Substitutions in an antibody Fv against a cation transport regulator

The target is a cation transport regulator from Hyphomicrobiales.

Target sequence: MPYPSNADLPPAVRHHLPPRAQDLYREAFNDAWASYAGDERREEIAHRTAWAAVKRYFHKGAAGQWEPNVHESNPAPPGGASI

Starting Fv, numbered sequentially along each chain: VH: QVQLQQSDAELVKPGASVKISCKASGYTFTDSALHWAKQKPEQGLEWIGYINLKTGKIKYNEKFKGKATLTADKSSSTAYMQLNSLTSEDSAVYFCKRFLGKHWGQGTTLTVSS VL: DIQMTQSPASLSVSVGETVTITCRASENIEDLLAWYQQKQGKSPQLLVYAASYLADGVPSRFSGSGSGTQYSLKINSLQSEDFGSYYCQHFLTLPQTFGGGTRLEIK

Modelled complex:
């Protein structure tokens, strides 16, 4: 199901991603969910897409928290599959 | 079965517009998104965009913004793609498809000739 | 845009041979890749999704593999019905770009 707010995101996402990465995850997931409508694998693939979108701009740091990539001077706006 | 039946081939003059239809059957039309692709001989496939039929969300490949317009009529389970300001570069076969659908529409051949 | 570079552009092979077709993505696409087969005069059909999962009804002689930026479609023991064109497509971001295609012909 699409996520209307960051509070609706899965616990793993909410607990491990900073707010900007949660925004990116949510937007990428919701866009992918819309694009993949009608496919029985929709939810699994949309989650894969959302994590892939986060990884383009964030990495998991030494303490397990996610941090922006150093070489990303201006991360793309949240938008998921529409980037 | 799922079927996507496209409209017949079109022969048109440069500068005209055309509207290609894609009629869906065998599933709930509004529970899916329909994607469109262009295939030219020897140039392969290009993704054009999609329309989500539940929410009305539309996304285009930037290359096709202004060229293609995606619409749908829920009452007839039919999606449409209008192509504007046609040139010979628009001559191609156009397909509709569901995301990762096993089968695509049969294709609609567009020939733009002076 | 993520570019998909597919190779070879064409192959002439005989029935019974093993074929490998490759796609290179311009960035990591996290296995979000599909393979399609297009027989002459027909529309494309899905063979593989998410890099390695066979679509329903696809013979086991087809297999997909790869990760990151490098992906392959392998056809073991080629059959006469396998001749045609093959395309990869990523679906990580928009536009969902296709590879340039591989034409598989009878030798």
């Amino acid at each position: 199901m699409p996520y209307p707010s960051n509070a609706d995101l899965p616990p793993a996402v909410r607990h491990h991603l900073p707010p900007r990465a949660q925004d990116l995850y949510r937007e990428a997931f919701n866009d992918a969910w819309a694009s993949y409508a009608g496919d029985e694998r929709r939810e699994e693939i949309a989650h894969r897409t959302a994590w892939a979108a986060v990884k383009r701009y964030f990495h998991k740091g030494a303490a397990g928290q996610w941090e922006p990539n150093v070489h990303e001077s201006n991360p793309a706006p949240p938008g998921g599959a529409s980037i | 079965q799922v079927q996507l039946q496209q409209s017949d081939a079109e022969l048109v003059k440069p500068g005209a517009s055309v509207k290609i239809s894609c009629k869906a059957s065998g599933y709930t039309f509004t529970d899916s998104a329909l994607h469109w692709a262009k295939q030219k001989p020897e140039q392969g496939l290009e993704w054009i965009g999609y329309i989500n039929l539940k929410t009305g969300k539309i996304k285009y490949n930037e290359k096709f913004k202004g060229k293609a317009t995606l619409t749908a009529d829920k009452s007839s389970s039919t999606a449409y793609m209008q192509l504007n300001s046609l040139t010979s570069e628009d001559s191609a076969v156009y397909f509709c498809k569901r995301f990762l659908g096993k089968h695509w529409g049969q294709g609609t051949t567009l020939t733009v000739s002076s | 845009d993520i570019q998909m570079t597919q190779s070879p552009a064409s192959l002439s092979v005989s029935v019974g041979e093993t074929v490998t077709i490759t796609c290179r993505a311009s960035e990591n696409i996290e296995d979000l890749l599909a393979w399609y087969q297009q027989k002459q005069g027909k529309s494309p059909q899905l063979l593989v999704y998410a890099a390695s999962y066979l679509a329903d009804g696809v013979p086991s002689r087809f297999s997909g593999s790869g990760s990151g930026t490098q992906y392959s479609l392998k056809i073991n023991s080629l059959q006469s019905e396998d001749f045609g064109s093959y395309y990869c497509q990523h679906f990580l971001t928009l536009p969902q770009t296709f590879g340039g295609g591989t034409r598989l012909e009878i030798k």

All structures and binding outcomes here are computed predictions, and none has been measured.

Candidate 1 is VL L32F + L94F, replacing leucines that rest on target T49 and S82, respectively. Once these substitutions are made, the predicted interaction is weakened, and the starting design remains the parent. The model gives no reliable pose, so it is unclear which ring is at fault.

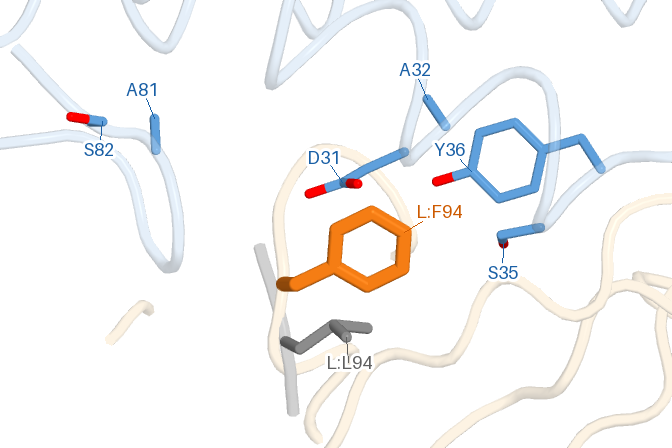
VL L94F near target D31, S35 and S82, with the old side chain gray, the new one orange and target residues blue. In every panel, a dashed line is a polar contact in that particular model; the text goes by what most predictions agree on, which may be fewer bonds.

Candidate 2 is VH F99V + VL L32F. The phenylalanine in CDR-H3 grazes target S35 and Y36, and the leucine in CDR-L1 lies against target T49. In this model, the pair appears to leave the Fv far worse at binding. Its placement is uncertain, but valine may be too short to reach target Y36.

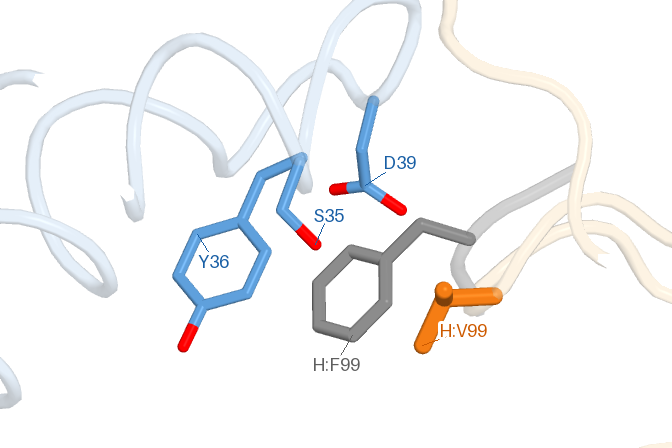
VH F99V overlaid on the parent's pose, near target S35, Y36 and D39.

Candidate 3, VH S32N + VL L32Y, changes a serine with no stable contact and the same leucine on target T49. This mutant should bind far less avidly than the parent. No dependable contacts emerge. An aromatic ring at VL 32 may crowd the target helix, though it has not been tested alone.

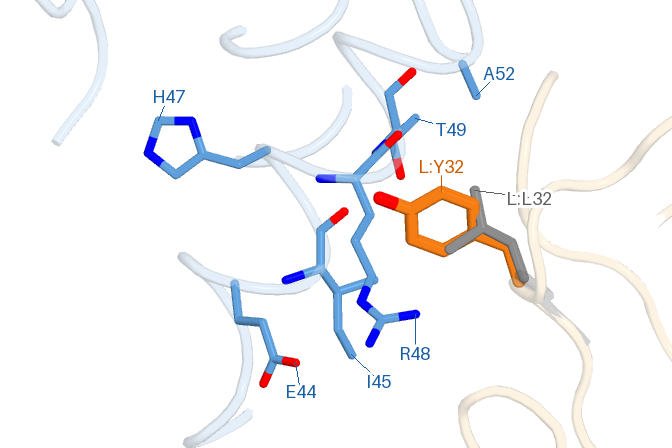
VL L32Y overlaid on the parent's pose, near target R48, T49 and A52.

Candidate 4 is VH Y50L + VL L92I. The tyrosine brushes target D31, and the leucine sits on target A52. Here the substitutions keep predicted binding about steady, and neither is carried forward. VH L50 has no lasting contact, while VL I92 still covers target A52, as suits a similar aliphatic side chain. New hydrogen bonds join VH R98 to the backbone of target A34 and VL T93 to target Y57, without a net gain.

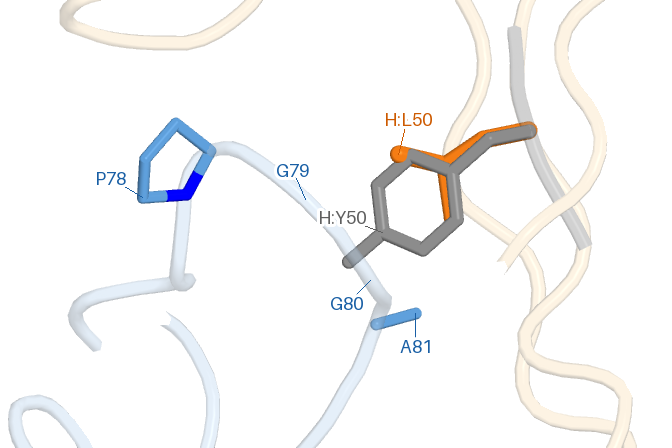
VH Y50L near target P78 through A81, with the parent overlaid on the new pose.

Candidate 5, VH A33Y + VL L32E, replaces an alanine lightly touching target A34 and S35, and the leucine on target T49. Put simply, the Fv is predicted to stick far less tightly. It finds no clear pose. Tyrosine may be too large for the alanine's space, and burying glutamate in place of leucine could be costly.

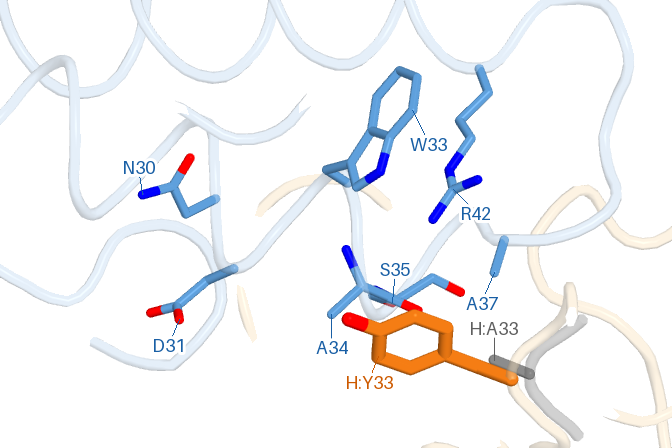
VH A33Y overlaid on the parent's pose, near target W33, A34 and S35.

Candidate 6 is VH Y50D + F99Y. The old tyrosine skims target D31, and the phenylalanine skims target S35 and Y36. With these substitutions, affinity will probably decrease sharply. The new contacts are unresolved, but repulsion between VH D50 and target D31 is a plausible contributor.

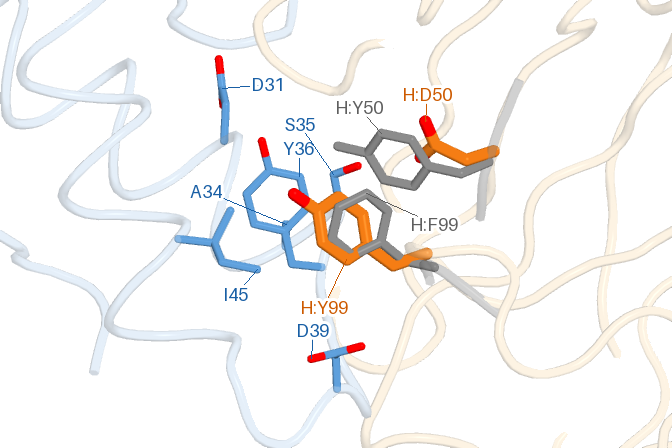
VH Y50D + F99Y overlaid on the parent's pose, near target D31, S35 and Y36.

Candidate 7 is VH S32Y + A33Y + H35Q in CDR-H1. Only the alanine has a steady contact, a faint one with target A34 and S35. Once these are made, the modelled interaction is severely undermined. No pose can be trusted, though two added rings may overfill the space beside the target helix.

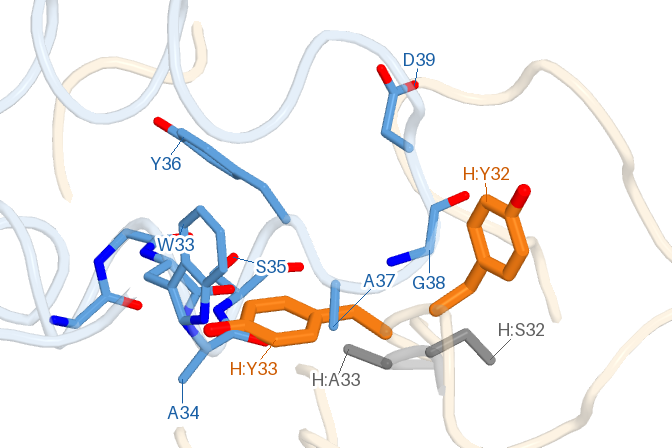
VH S32Y + A33Y overlaid on the parent's pose, near target A34, S35 and A37.

Candidate 8 is VH H35Y + VH L100N + VL Y49Q. The histidine has no regular partner, the leucine just reaches target I45, and the framework tyrosine leans on target R41. In this model, the Fv appears far worse at binding. Its position is undetermined, but the two polar amides plausibly give up packing that leucine and tyrosine supply.

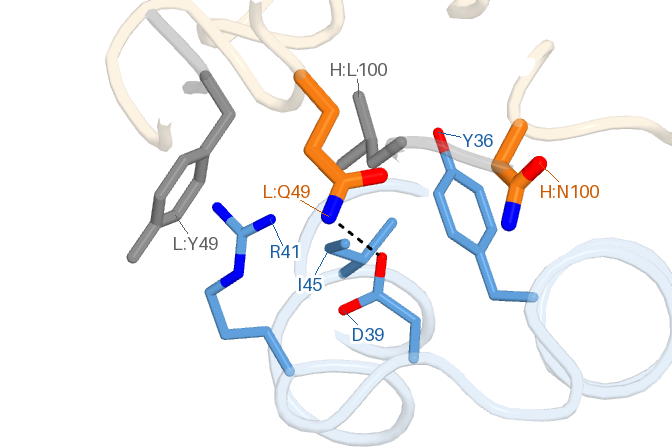
VH L100N + VL Y49Q near target Y36, D39, R41 and I45.

Candidate 9, VH A33Y + VH Y50T + VL L32V, alters the light VH contacts with target A34, S35 and D31 and the VL packing on target T49. The mutant should bind much less avidly than the parent. There is no credible pose to inspect. VH A33Y again accompanies a large loss, which suggests a clash without isolating one.

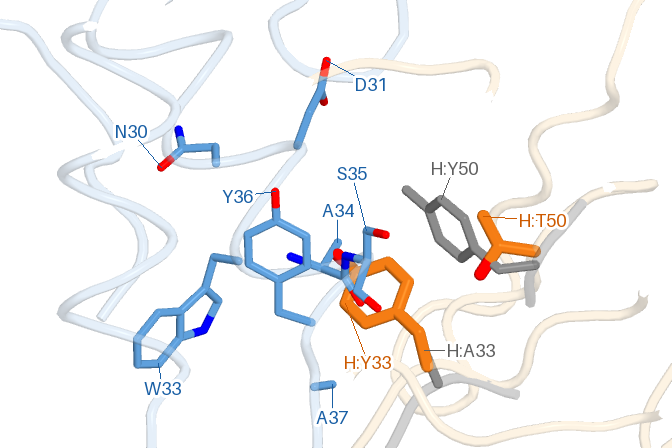
VH A33Y + Y50T overlaid on the parent's pose, near target D31, A34 and S35.

Candidate 10 is VH S32R + VL L32I + VL Y49I. The serine has no consistent contact, while the leucine meets target T49 and the tyrosine target R41. Here the substitutions greatly lower predicted binding. The complex is poorly defined, but β-branched isoleucine may reproduce neither leucine's shape nor tyrosine's flat face.

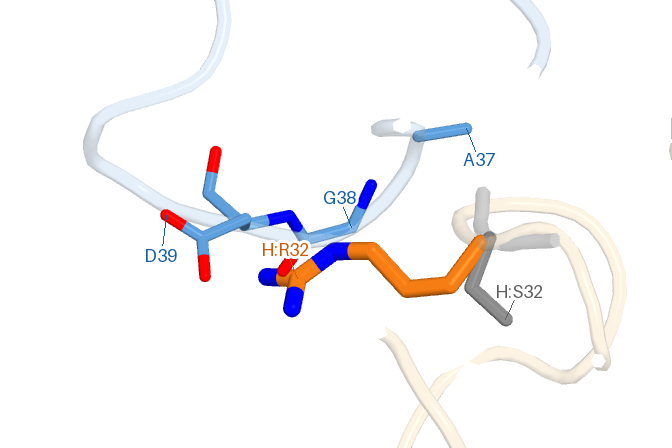
VH S32R overlaid on the parent's pose, near target A37, G38 and D39.

Candidate 11 is VH A33P + VH Y50V + VL Y53L. The old contacts are all marginal: alanine with target A34 and S35, and the tyrosines with target D31 and R48, respectively. The Fv is expected to stick about as before, so the parent stays. In a shifted pose, VH P33 lies on target G79, G80 and A81, VH V50 grazes that same tail, and VH N52 and K57 meet target I83. VL L53 rests on target R41, and VH R98 hydrogen-bonds to the backbone of target A34. The Fv seems to trade one arrangement for a comparable one.

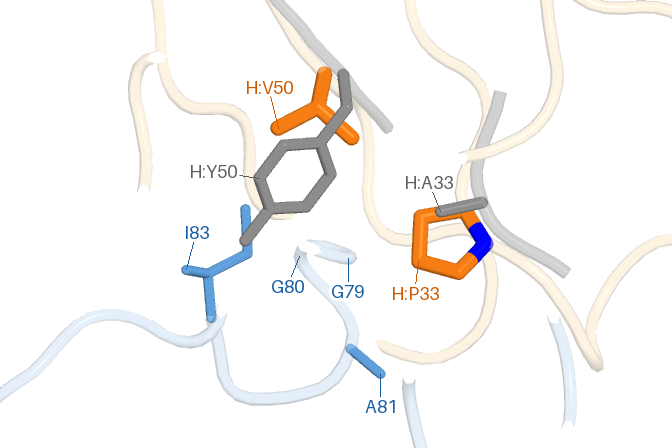
VH A33P + Y50V near target G79, G80, A81 and I83, with the parent overlaid on the new pose.

Candidate 12 is VH Y50F + VL L92R + VL T93S. The tyrosine brushes target D31, while the leucine and threonine press on target A52 and R56, respectively. With these changes, affinity will probably fall steeply. The pose is unreliable, but arginine may be repelled near target R56, and serine offers less packing surface than threonine.

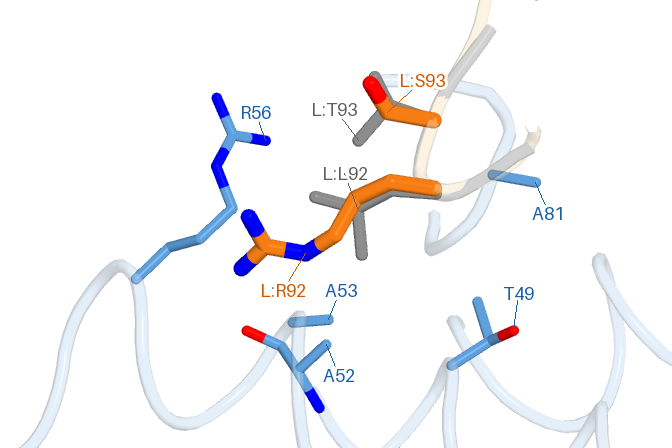
VL L92R + T93S overlaid on the parent's pose, near target A52, A53 and R56.

Candidate 13 is VL L94K, at the CDR-L3 leucine that touches target S82. Once it is made, the predicted interaction is strengthened, and this candidate becomes the parent. The lysine forms a salt bridge with target D31 and the pose shifts. VH A33 now packs against target A34 and shares a backbone hydrogen bond with it, while VH D31 gains a backbone hydrogen bond to target R42. The gain belongs to this single substitution, probably because a long, positive side chain can pair with an acid that leucine cannot satisfy.

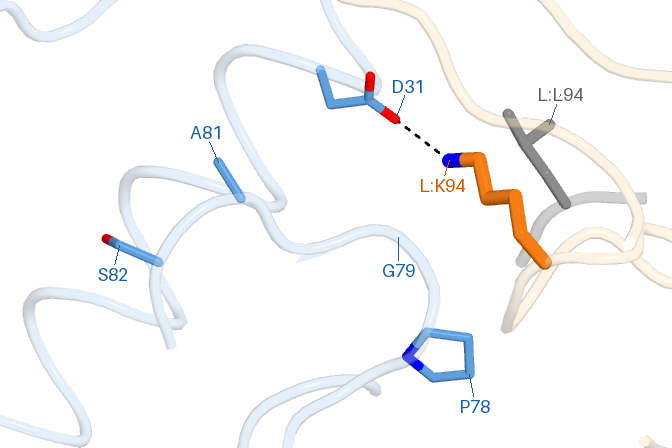
VL L94K near target D31, A81 and S82.

Candidate 14 is VL E30H + L92V + T93F. In the new parent, the glutamate touches target A52 and forms a salt bridge with target K55, the leucine covers target A52 and R56, and the threonine meets target R56. In this model, the set appears to leave the Fv better at binding, and all three are carried forward. VL H30 lies against target A52 and K55 without the salt bridge, VL V92 only grazes target T49 and A52, and VL F93 spreads over target A52, A53 and R56. VH K57 gains a salt bridge with target D31, while VH D31, A33 and R98 each lose a contact. The small target alanines plausibly leave room for a broad ring, but its contribution is not isolated.

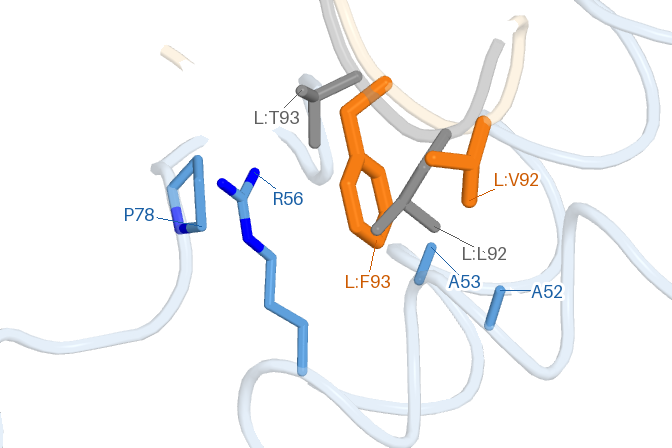
VL L92V + T93F near target A52, A53 and R56.

Candidate 15 is VH F99W + VL Y49A + VL F93I. VH F99 now packs against target Y36, VL Y49 hydrogen-bonds to target R41, and VL F93 covers target A52, A53 and R56. The mutant should bind far less avidly than the parent. No convincing pose results. Removing both VL rings probably costs contacts, and tryptophan may not fit beside target Y36.

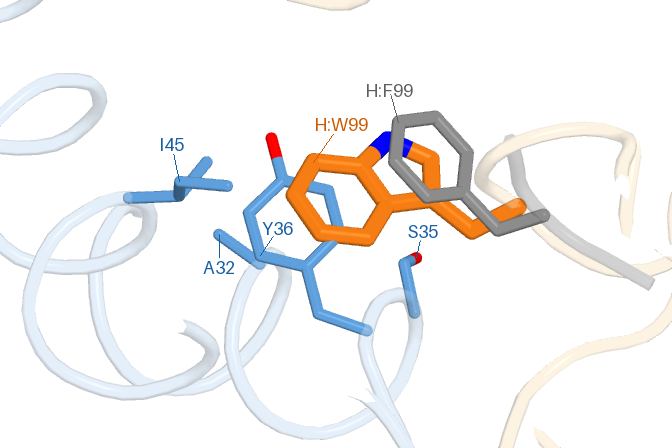
VH F99W overlaid on the parent's pose, near target S35, Y36 and I45.

Candidate 16 is VL E27I + Y53F. The glutamate forms a salt bridge with target R56, and the tyrosine rests on target R41. Here the pair lowers predicted binding. VL I27 makes no stable contact, whereas VL F53 keeps its packing, so the lost salt bridge is the likelier cause.

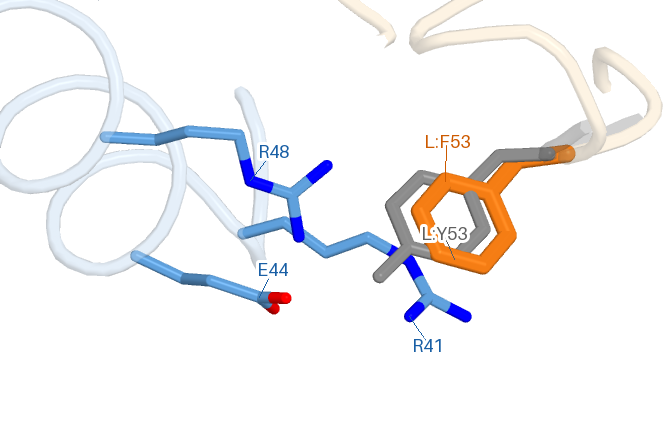
VL Y53F near target R41, E44 and R48.

Candidate 17 is VL A50P + Y53R in CDR-L2, where the alanine skims target R48 and the tyrosine lies on target R41. Put simply, the Fv is predicted to stick more tightly, and both substitutions are kept. VL P50 lightly touches target E44 and I45. VL R53 still packs against target R41 and adds a salt bridge with target E44, while VL Y49 and L54 gain backbone hydrogen bonds to target R41. These gains seem to outweigh the like charges that bring VL R53 up against target R41 and VL D56 against target E40, although neither substitution can be credited alone.

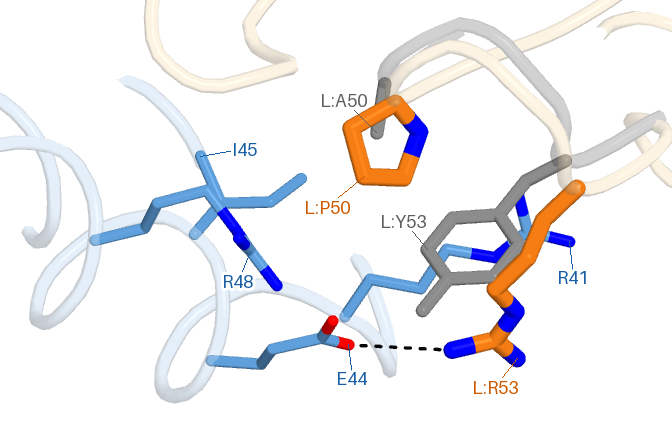
VL A50P + Y53R near target R41, E44, I45 and R48.

Candidate 17 is the best design overall, with a confidently modelled interface and far better predicted binding than the start. It carries VL E30H + A50P + Y53R + L92V + T93F + L94K and an unchanged VH.

Final sequence: VH: QVQLQQSDAELVKPGASVKISCKASGYTFTDSALHWAKQKPEQGLEWIGYINLKTGKIKYNEKFKGKATLTADKSSSTAYMQLNSLTSEDSAVYFCKRFLGKHWGQGTTLTVSS VL: DIQMTQSPASLSVSVGETVTITCRASENIHDLLAWYQQKQGKSPQLLVYPASRLADGVPSRFSGSGSGTQYSLKINSLQSEDFGSYYCQHFVFKPQTFGGGTRLEIK

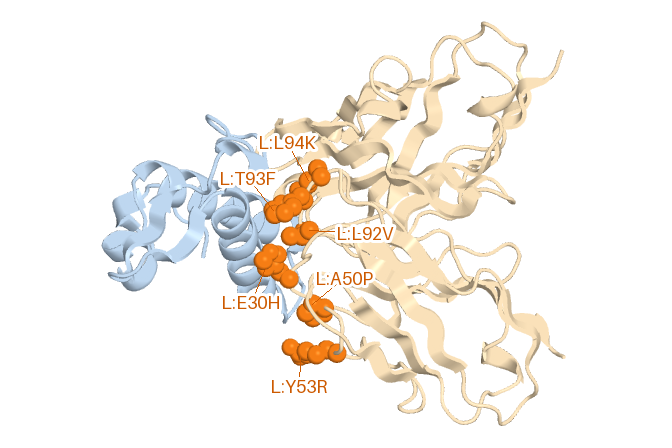
The final complex, with the target pale blue, the Fv pale orange and side chains that differ from the start as orange spheres.

The predictions favor a binder that matches this target's scattered charges. Lysine at VL 94, facing target D31, has the most direct support. Acids at VL 27 and 31 pair with target R56 and R48, and bases at VL 53 and VH 102 pair with target E44 and D39, respectively. For packing, the model favors phenylalanine at VL 93 over target A52, A53 and R56, leucine at VL 32 on target R48 and T49, and tyrosine at VL 49 among target D39, R41 and I45. VH F99 and L100 supply hydrophobic cover for target Y36.

The predictions argue against replacing VL L32, VL Y49 or VH F99, removing the acid at VL 27, or placing tyrosine at VH 33 or arginine at VL 92. Each of these warnings rests on combined substitutions, and the most often repeated is at VL 32, where aromatic, acidic and β-branched replacements all accompany weaker predicted binding.